The target was a cyanovirin-N domain-containing protein from the fungus Zymoseptoria tritici, possibly just one domain of it. Its binding site was mostly helical, with charged side chains alongside a patch of tyrosines and aliphatic residues.

Target sequence: MAPIFTYAVAALAFAQSAYAVVYAARCKFGNPLVQNNRITRAVCDLTNEHTTKDGSWHYVEVDNECKYLAGDNPRDQPGWAVFVKYCTYYKGVPDA

The binder was an antibody Fv, numbered sequentially along each chain. Residues labelled VH or VL are the binder's, and all others are the target's.

Starting design: VH: QVQLQESGPGLVKPSETLSLTCAVSGYSISDTATWGWIRQPPGKGLEWIGSIYPLGRTKYNPSLKSRVTISVDTSKNQFSLKLSSVTAADTAVYYCAGFDVVNSLNFNWGQGTLVTVSS VL: QSVLTQPPSVSAAPGQKVTISCSGSSSNGGDDYFSWYQQLPGTAPKKLIYDNNKRPSGIPDRFSGSKSGTSATLGITGLQTGDEADYYCGTENSNTKIVFGGGTKLEIK

The two are predicted to dock like this:
């Protein structure tokens, strides 16, 4: 497993002003709500295709996680709105 | 019960646009299924052409991407393929297909339609 | 264009078991869900396996599928002369790309 890391930039002074954090998004179904892996992957891939940044969202099959990079608030990433749109269209409950 | 059926001209001239329609019965095309086109040149293997996903997102085979358009007509419960600037290499049996990941529905492919590109 | 690798042909006698391999990698969809299709001569492909190891309704349990890493295997037991066909693996990427294998001809001898 090679997670995207929050880096206190190895190169120093100016790079320390911002951090990237790896988050996981999921599309949940049922009662109780549980992640559906196939649909979460589908929504993840669609989200990645719709974002303005290549590869910022990707599904990691070994973990069954839709991983993405964001700042301090995982839901301010522009792709989150896209994830919500597709997950909701598939009748799921988005969660991150 | 869900049936897919291809229709369109069986003969297309080089440089023109190949245009096919897939009629879907027994399922609302605007629900949660993904729809796609696959082709098979005579005596050869299967090649994915492209798919159309809910909310209109399309994905195309990179080798064909500049020439392919897939669209949906919800009023007719149909989806279509347009392949522009055809050559003899585009001669194939064309299949339409679909599946619904949400409901785990695996639809039978259409029976296929041969399109020949010839002067 | 990336393709999944299948043996060109396999053969077996009636009643026996055969497996057909399908090799991928992370770059060509091998980390996706796999499907398997049977194409009898002159007919459209028919899905035998989806989600790596599940059978659509109407497919007998002598057809089985499995995935290990980026590779998939179709198993057919109790071979019948009617099983003579071309078999294709494919990725079931619900969103981005569908990649097929080159096909395997099963001969019943």
């Amino acid at each position: 497993m090679a997670p995207i890391f929050t880096y206190a930039v190895a190169a120093l002074a100016f790079a320390q002003s911002a951090y990237a954090v790896v988050y996981a998004a999921r599309c949940k179904f049922g009662n109780p709500l549980v992640q559906n892996n196939r649909i979460t992957r589908a929504v993840c891939d669609l989200t990645n295709e719709h974002t303005t940044k290549d590869g910022s969202w990707h599904y990691v099959e070994v973990d069954n996680e839709c991983k993405y990079l964001a700042g301090d608030n995982p839901r301010d990433q522009p792709g989150w709105a896209v994830f919500v749109k597709y997950c909701t269209y598939y009748k799921g409950v988005p969660d991150a | 019960q869900v049936q897919l059926q291809e229709s369109g001209p069986g003969l297309v001239k080089p440089s023109e646009t190949l245009s096919l329609t897939c009629a879907v019965s027994g399922y609302s095309i605007s629900d949660t299924a993904t729809w796609g086109w696959i082709r098979q040149p005579p005596g050869k293997g299967l090649e994915w052409i492209g798919s159309i996903y809910p909310l209109g997102r399309t994905k195309y085979n990179p080798s064909l991407k500049s020439r392919v358009t897939i669209s949906v007509d919800t009023s007719k419960n149909q989806f279509s393929l347009k392949l522009s600037s055809v050559t003899a290499a585009d001669t194939a049996v064309y299949y339409c297909a679909g599946f619904d990941v949400v409901n785990s529905l695996n639809f039978n492919w259409g029976q296929g339609t041969l399109v020949t590109v010839s002067s | 264009q990336s393709v999944l690798t299948q043996p060109p042909s396999v053969s077996a006698a009636p009643g026996q078991k055969v497996t057909i391999s399908c090799s991928g990698s992370s770059s060509n969809g091998g980390d996706d869900y796999f499907s398997w299709y049977q194409q009898l001569p002159g007919t459209a492909p028919k899905k035998l396996i989806y989600d790596n190891n599940k059978r659509p309704s109407g497919i007998p349990d002598r057809f089985s599928g499995s995935k290990s890493g980026t590779s998939a295997t179709l198993g057919i037991t109790g071979l019948q002369t009617g099983d003579e066909a071309d078999y294709y693996c494919g990725t079931e990427n619900s969103n981005t790309k569908i990649v097929f294998g080159g096909g395997t001809k099963l001969e019943i001898k």

Every structure and binding effect here was computed, and none was measured.

In the starting model, VH loops covered Leu46, Tyr86, Tyr89 and Tyr90 and offered positive charges to Glu49, while acidic VL residues met Arg38 and Arg41. Each mutant was built from, and compared with, the best design so far, called the working design.

The first mutant combined VH R57Q with VL D32K and N95Q, and predicted affinity fell sharply. No reliable complex emerged. VH Arg57 had formed a salt bridge with Glu49, VL Asp32 another with Arg41, and VL Asn95 a hydrogen bond with Asp45. Putting lysine near Arg41 may have turned attraction into repulsion.

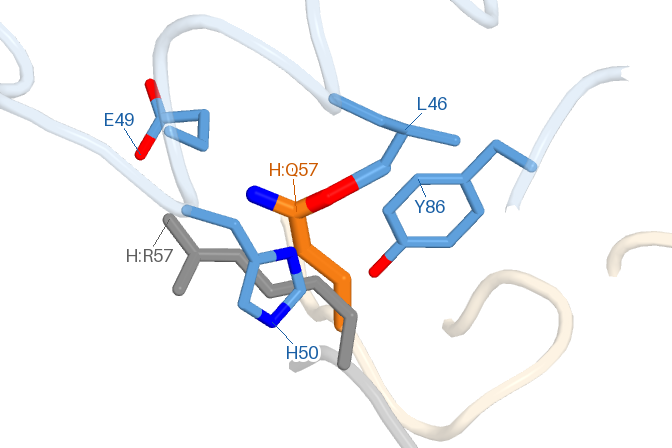
VH R57Q near Glu49 and His50, with the old side chain gray, the new one orange and target residues blue. These views use one predicted model apiece and draw its polar contacts as dashes; only those that persist from model to model count as bonds in the text.

VH V101I made the modelled interaction much stronger. Valine in this CDR-H3 position had rested against Arg38, whereas isoleucine also reached Ile39 and Tyr90. Its extra carbon probably filled hydrophobic space between them while preserving the branched shape. This became the working design.

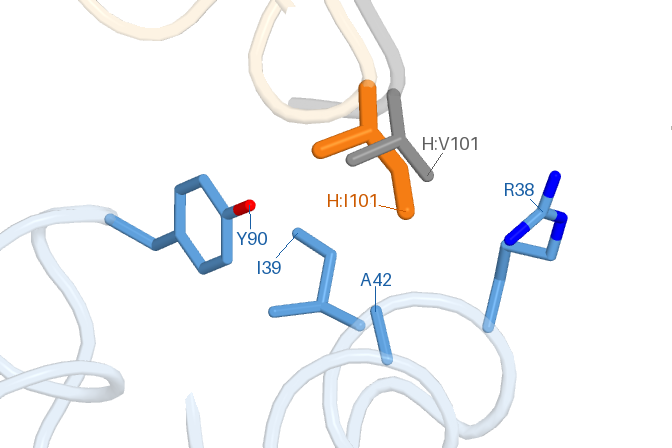
VH V101I with Arg38, Ile39 and Tyr90.

VH S30T with L55Y was strongly disfavored by the calculation. The binding geometry was uncertain. VH Ser30 had made a backbone hydrogen bond to Tyr89, and VH Leu55 had nestled against Lys85, Tyr86 and Tyr89, where an aromatic ring may have been too bulky.

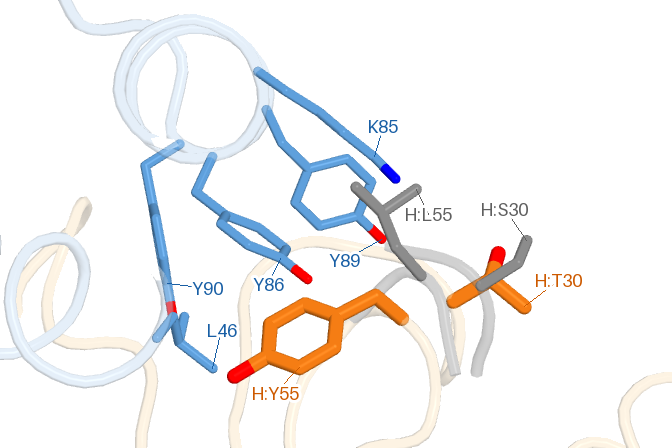
VH S30T and L55Y near Lys85, Tyr86 and Tyr89.

VH R57S plus VL N93Y was predicted to be about neutral. In the working design, VH Arg57 lay against Glu49 and hydrogen-bonded to its backbone; serine bonded to His50 instead. VL Asn93 had only grazed the target, while tyrosine leaned on Ala42. Gains and losses may have balanced, and neither substitution was kept.

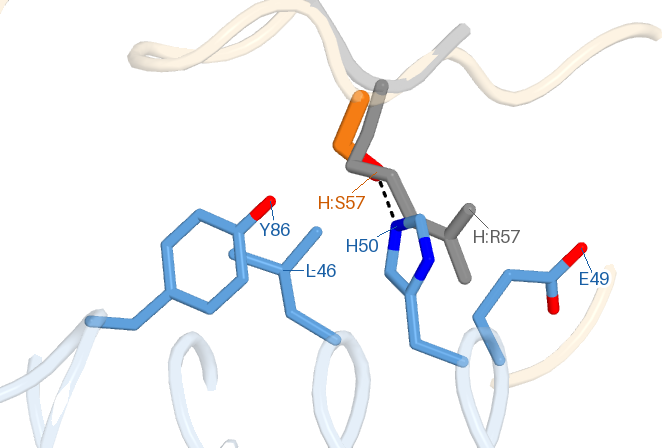
VH R57S near Glu49 and His50.

With VH T32S and V102Y and VL S94G, predicted affinity decreased steeply. The model could not place the antibody with confidence. VH Thr32 had contacted Tyr89 and Tyr90, and VH Val102 had touched Tyr90, so losing a methyl and adding a ring could both have spoiled that fit. VL Ser94 had been peripheral.

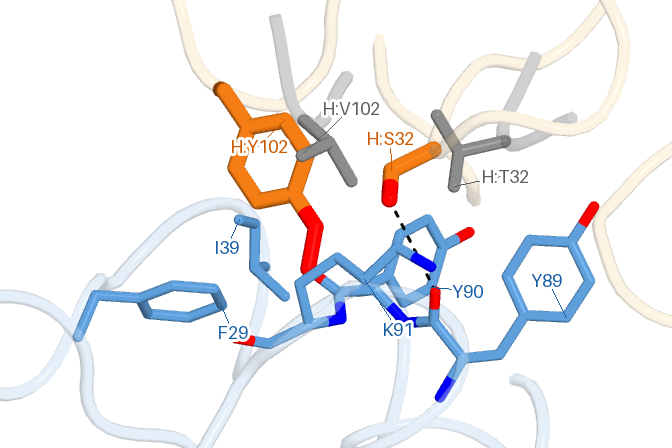
VH T32S and V102Y around Ile39, Tyr89 and Tyr90.

VH I101V and L105I, together with VL N93H, left the modelled interaction much weaker. The restored valine kept Arg38 and Ile39 but lost Tyr90, consistent with isoleucine's earlier advantage. The other positions made little or no contact before or after. An unfavorable approach of VL Asp31 to Glu61 disappeared, evidently without compensating.

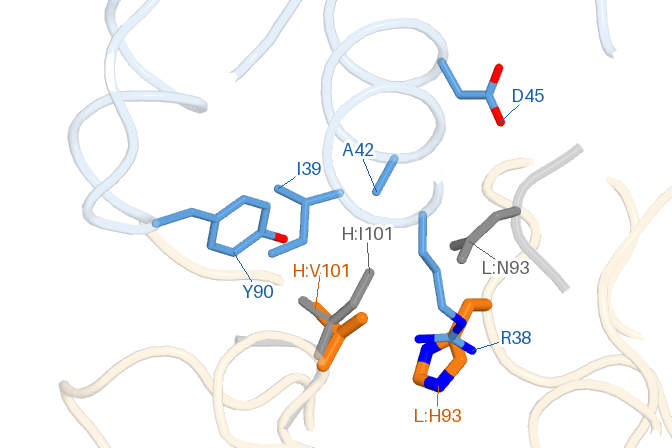
VH I101V and VL N93H with Arg38, Ile39, Asp45 and Tyr90.

The mutant carrying VH T32G, VH R57F and VL E92D was predicted to be strongly deleterious. Glycine scarcely reached Tyr89 and Tyr90. Phenylalanine lay against Glu49 and His50 but could not replace arginine's hydrogen bond, and the shorter aspartate lost the salt bridge to Arg38. VH Val102 gained contact with Ile39, but VH Asp31 lost its backbone bond to Tyr89 and VL Tyr33 parted from Arg38.

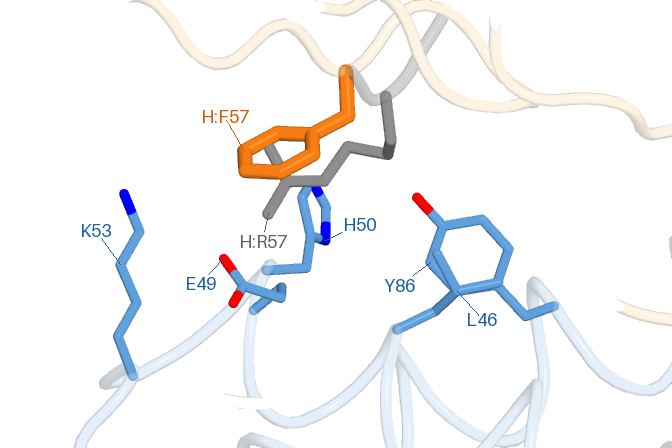
VH R57F beside Glu49 and His50.

The calculation heavily disfavored VH D31Y and R57K with VL D31E. It offered no dependable structure. The original residues had made hydrogen bonds involving backbone atoms, with Tyr89, Glu49 and Arg41 respectively. Preserving charge at the latter two positions was not enough to sustain this combination.

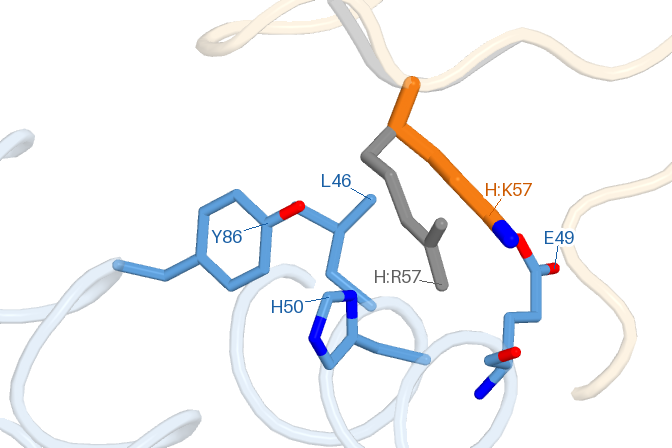
VH R57K near Glu49 and His50, with the mutant laid onto the earlier pose.

VH D31N with T32S brought a large decrease in predicted affinity. The docking was again uncertain. These modest substitutions removed a charge and a methyl from the CDR-H1 segment lying along Tyr89 and Tyr90, suggesting that it tolerated little change.

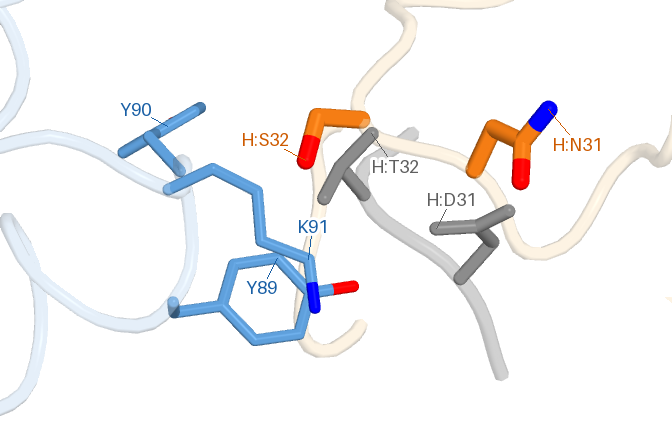
VH D31N and T32S beside Tyr89, Tyr90 and Lys91.

For VH F99G and I101R with VL Y33S, the modelled interaction got far weaker. No trustworthy arrangement was found. VH Phe99 had brushed Arg38, and VL Tyr33 had lain against Arg38 and Arg41. Besides removing both rings, the mutant put a positive charge into the space isoleucine had filled beside Arg38, probably a poor match.

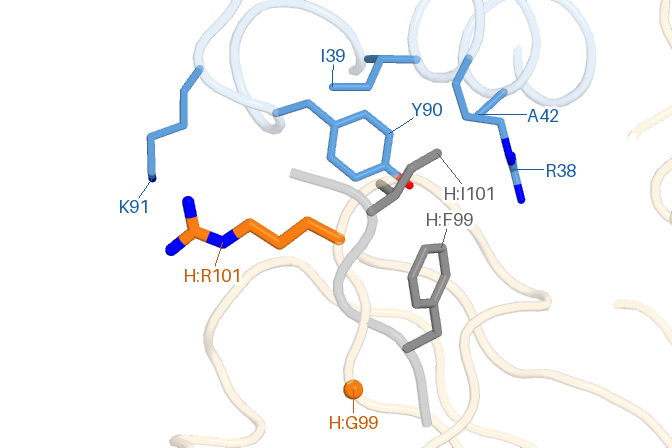
VH F99G and I101R near Arg38, Ile39 and Tyr90, with the mutant laid onto the earlier pose.

VH L55F and K59R with VL Y33H were predicted to be highly deleterious. The resulting complex was too uncertain to interpret. As before, a ring replaced VH Leu55 beside Tyr86 and Tyr89, but changes to VH Lys59's salt bridge with Glu49 or VL Tyr33's contact with the arginines could equally have mattered.

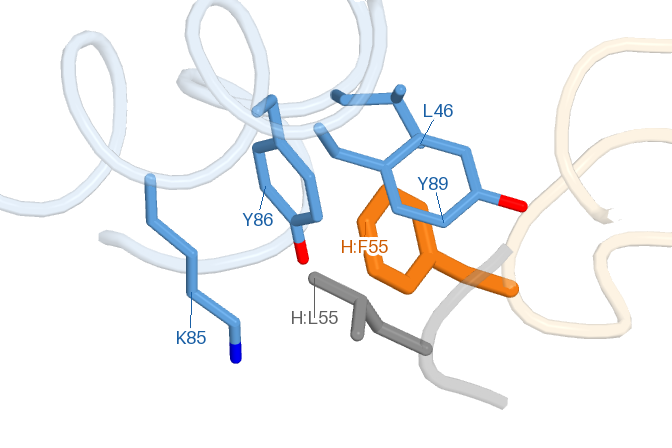
VH L55F near Lys85, Tyr86 and Tyr89.

Predicted affinity dropped a long way with VL D31K and D32T. Lysine might have suited Glu61 better than aspartate did, yet no convincing binding mode appeared. Both CDR-L1 aspartates had engaged Arg41, and removing their negative charge may have cost more than it gained.

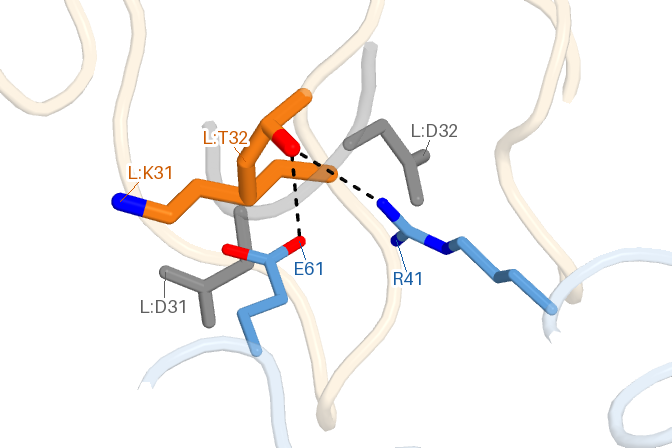
VL D31K and D32T near Arg41 and Glu61.

Pairing VH D31V with VL D31E was also strongly disfavored by the calculation. The antibody's position was unresolved. Valine may have disturbed the backbone bond to Tyr89, while the longer glutamate may have carried its charge closer to Glu61.

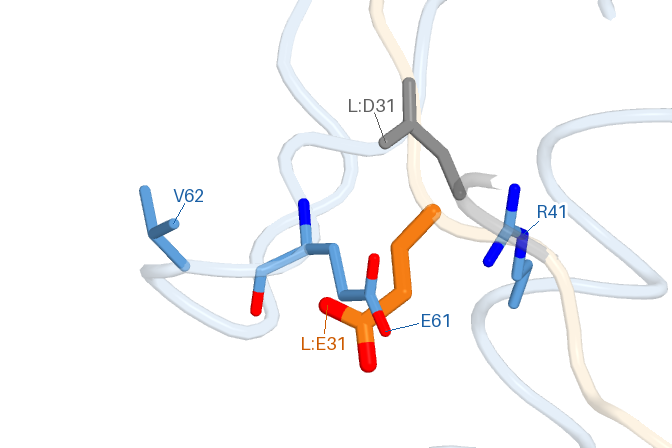
VL D31E near Arg41 and Glu61, with the mutant laid onto the earlier pose.

VH P54I, K59L and F99Q greatly weakened the modelled interaction. There was no reliable structure to inspect. VH Pro54 had fitted against Tyr89 and Tyr90, where isoleucine may have been crowded, and leucine could not preserve the salt bridge to Glu49. VH Phe99 had made only glancing contact.

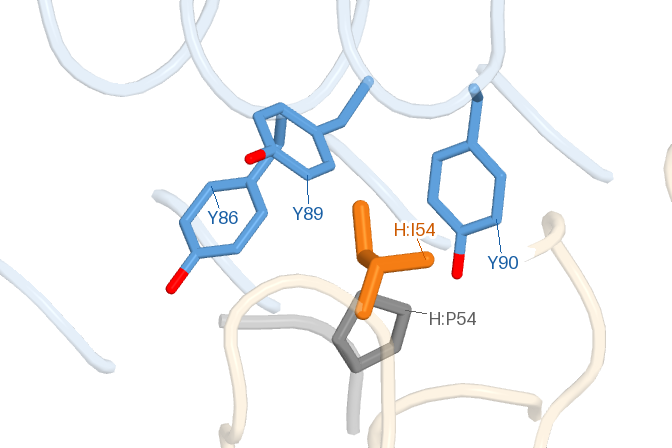
VH P54I among Tyr86, Tyr89 and Tyr90.

VH P54A with R57S was predicted to be beneficial. Alanine kept proline's contact with Tyr89 and exchanged Tyr90 for Leu46 and Tyr86, while serine again hydrogen-bonded to His50. VH Ser30 lost its bond to Tyr89, and VH Leu55 left Lys85 and Tyr86. The smaller residues may have let CDR-H2 settle differently. R57S had appeared in a neutral mutant, which hints at a role for alanine, but neither was tested alone. Both entered the working design.

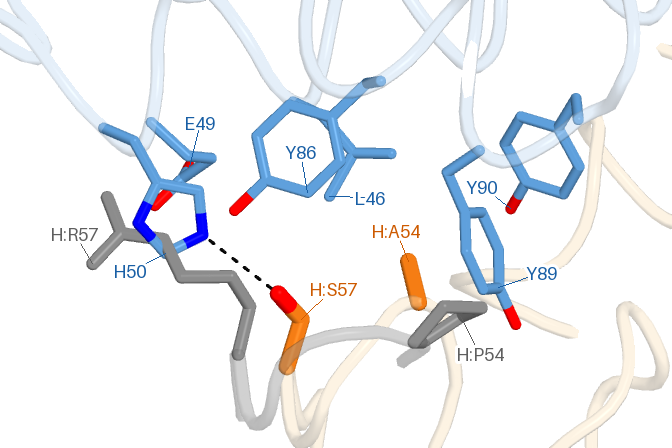
VH P54A and R57S with Leu46, His50, Tyr86 and Tyr89.

With VH L105G and VL N52D and S94A, predicted affinity increased. The first two positions had no lasting target contact before or after, and VL Ala94 merely skimmed Tyr90 where serine had rested on Ala42. Elsewhere, VH Ile101 regained Tyr90 and VL Asn95 met Ala42. VL Asp32 lost its salt bridge to Arg41, and VL Glu92 traded its salt bridge with Arg38 for a backbone hydrogen bond. These contacts did not clearly explain the gain. All three substitutions were kept.

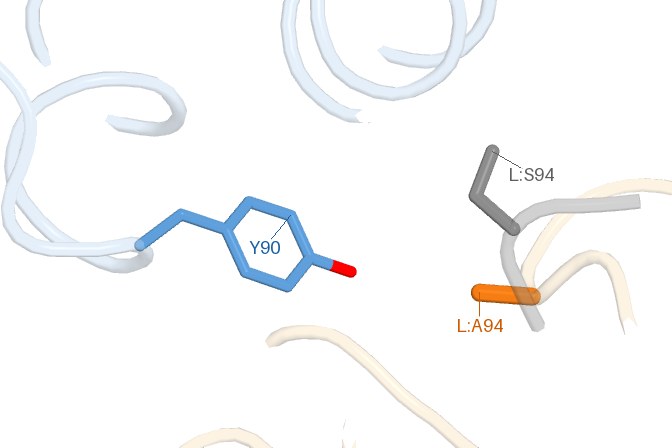
VL S94A near Tyr90, with the old binder laid onto the new pose.

That mutant was the best overall, carrying VH P54A, R57S, V101I and L105G and VL N52D and S94A. Its interface was confidently modelled, and its predicted affinity was far above that of the starting design.

Final design: VH: QVQLQESGPGLVKPSETLSLTCAVSGYSISDTATWGWIRQPPGKGLEWIGSIYALGSTKYNPSLKSRVTISVDTSKNQFSLKLSSVTAADTAVYYCAGFDIVNSGNFNWGQGTLVTVSS VL: QSVLTQPPSVSAAPGQKVTISCSGSSSNGGDDYFSWYQQLPGTAPKKLIYDDNKRPSGIPDRFSGSKSGTSATLGITGLQTGDEADYYCGTENANTKIVFGGGTKLEIK

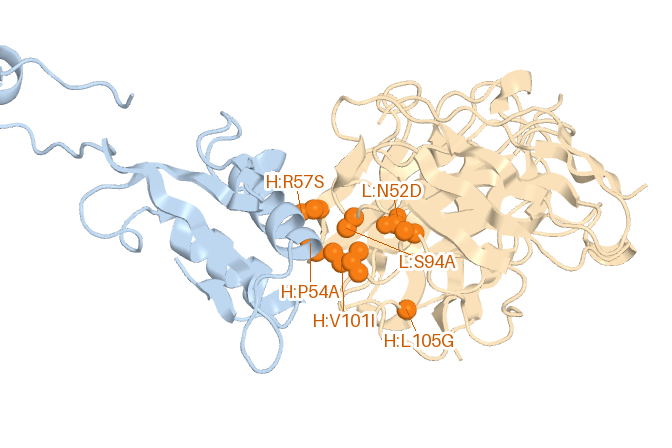
The final complex, with the target pale blue, the binder pale orange and side chains that differ from the start as orange spheres.

Against this target, the predictions favored compact side chains fitted closely to the hydrophobic patch. The clearest preference was isoleucine at VH 101, spanning Arg38, Ile39 and Tyr90. VH Thr32, Tyr53, Ala54, Leu55 and Val102 completed the cover over Leu46 and the tyrosines.

Around that core, they favored matched polar partners: VH Asp31 for Tyr89 and Lys91, VH Ser57 for His50, VH Lys59 for Glu49, VL Asn95 for Asp45, and VL Asp51 and Glu92 for Arg38, with VL Tyr33 lying alongside.

The calculations disfavored mutants with rings at VH 55 or 102, smaller residues at VH 32, replacements of either Asp31, or new positive charge near Arg38 and Arg41. Those substitutions were all tested in combinations, so they are cautions rather than rules for individual positions.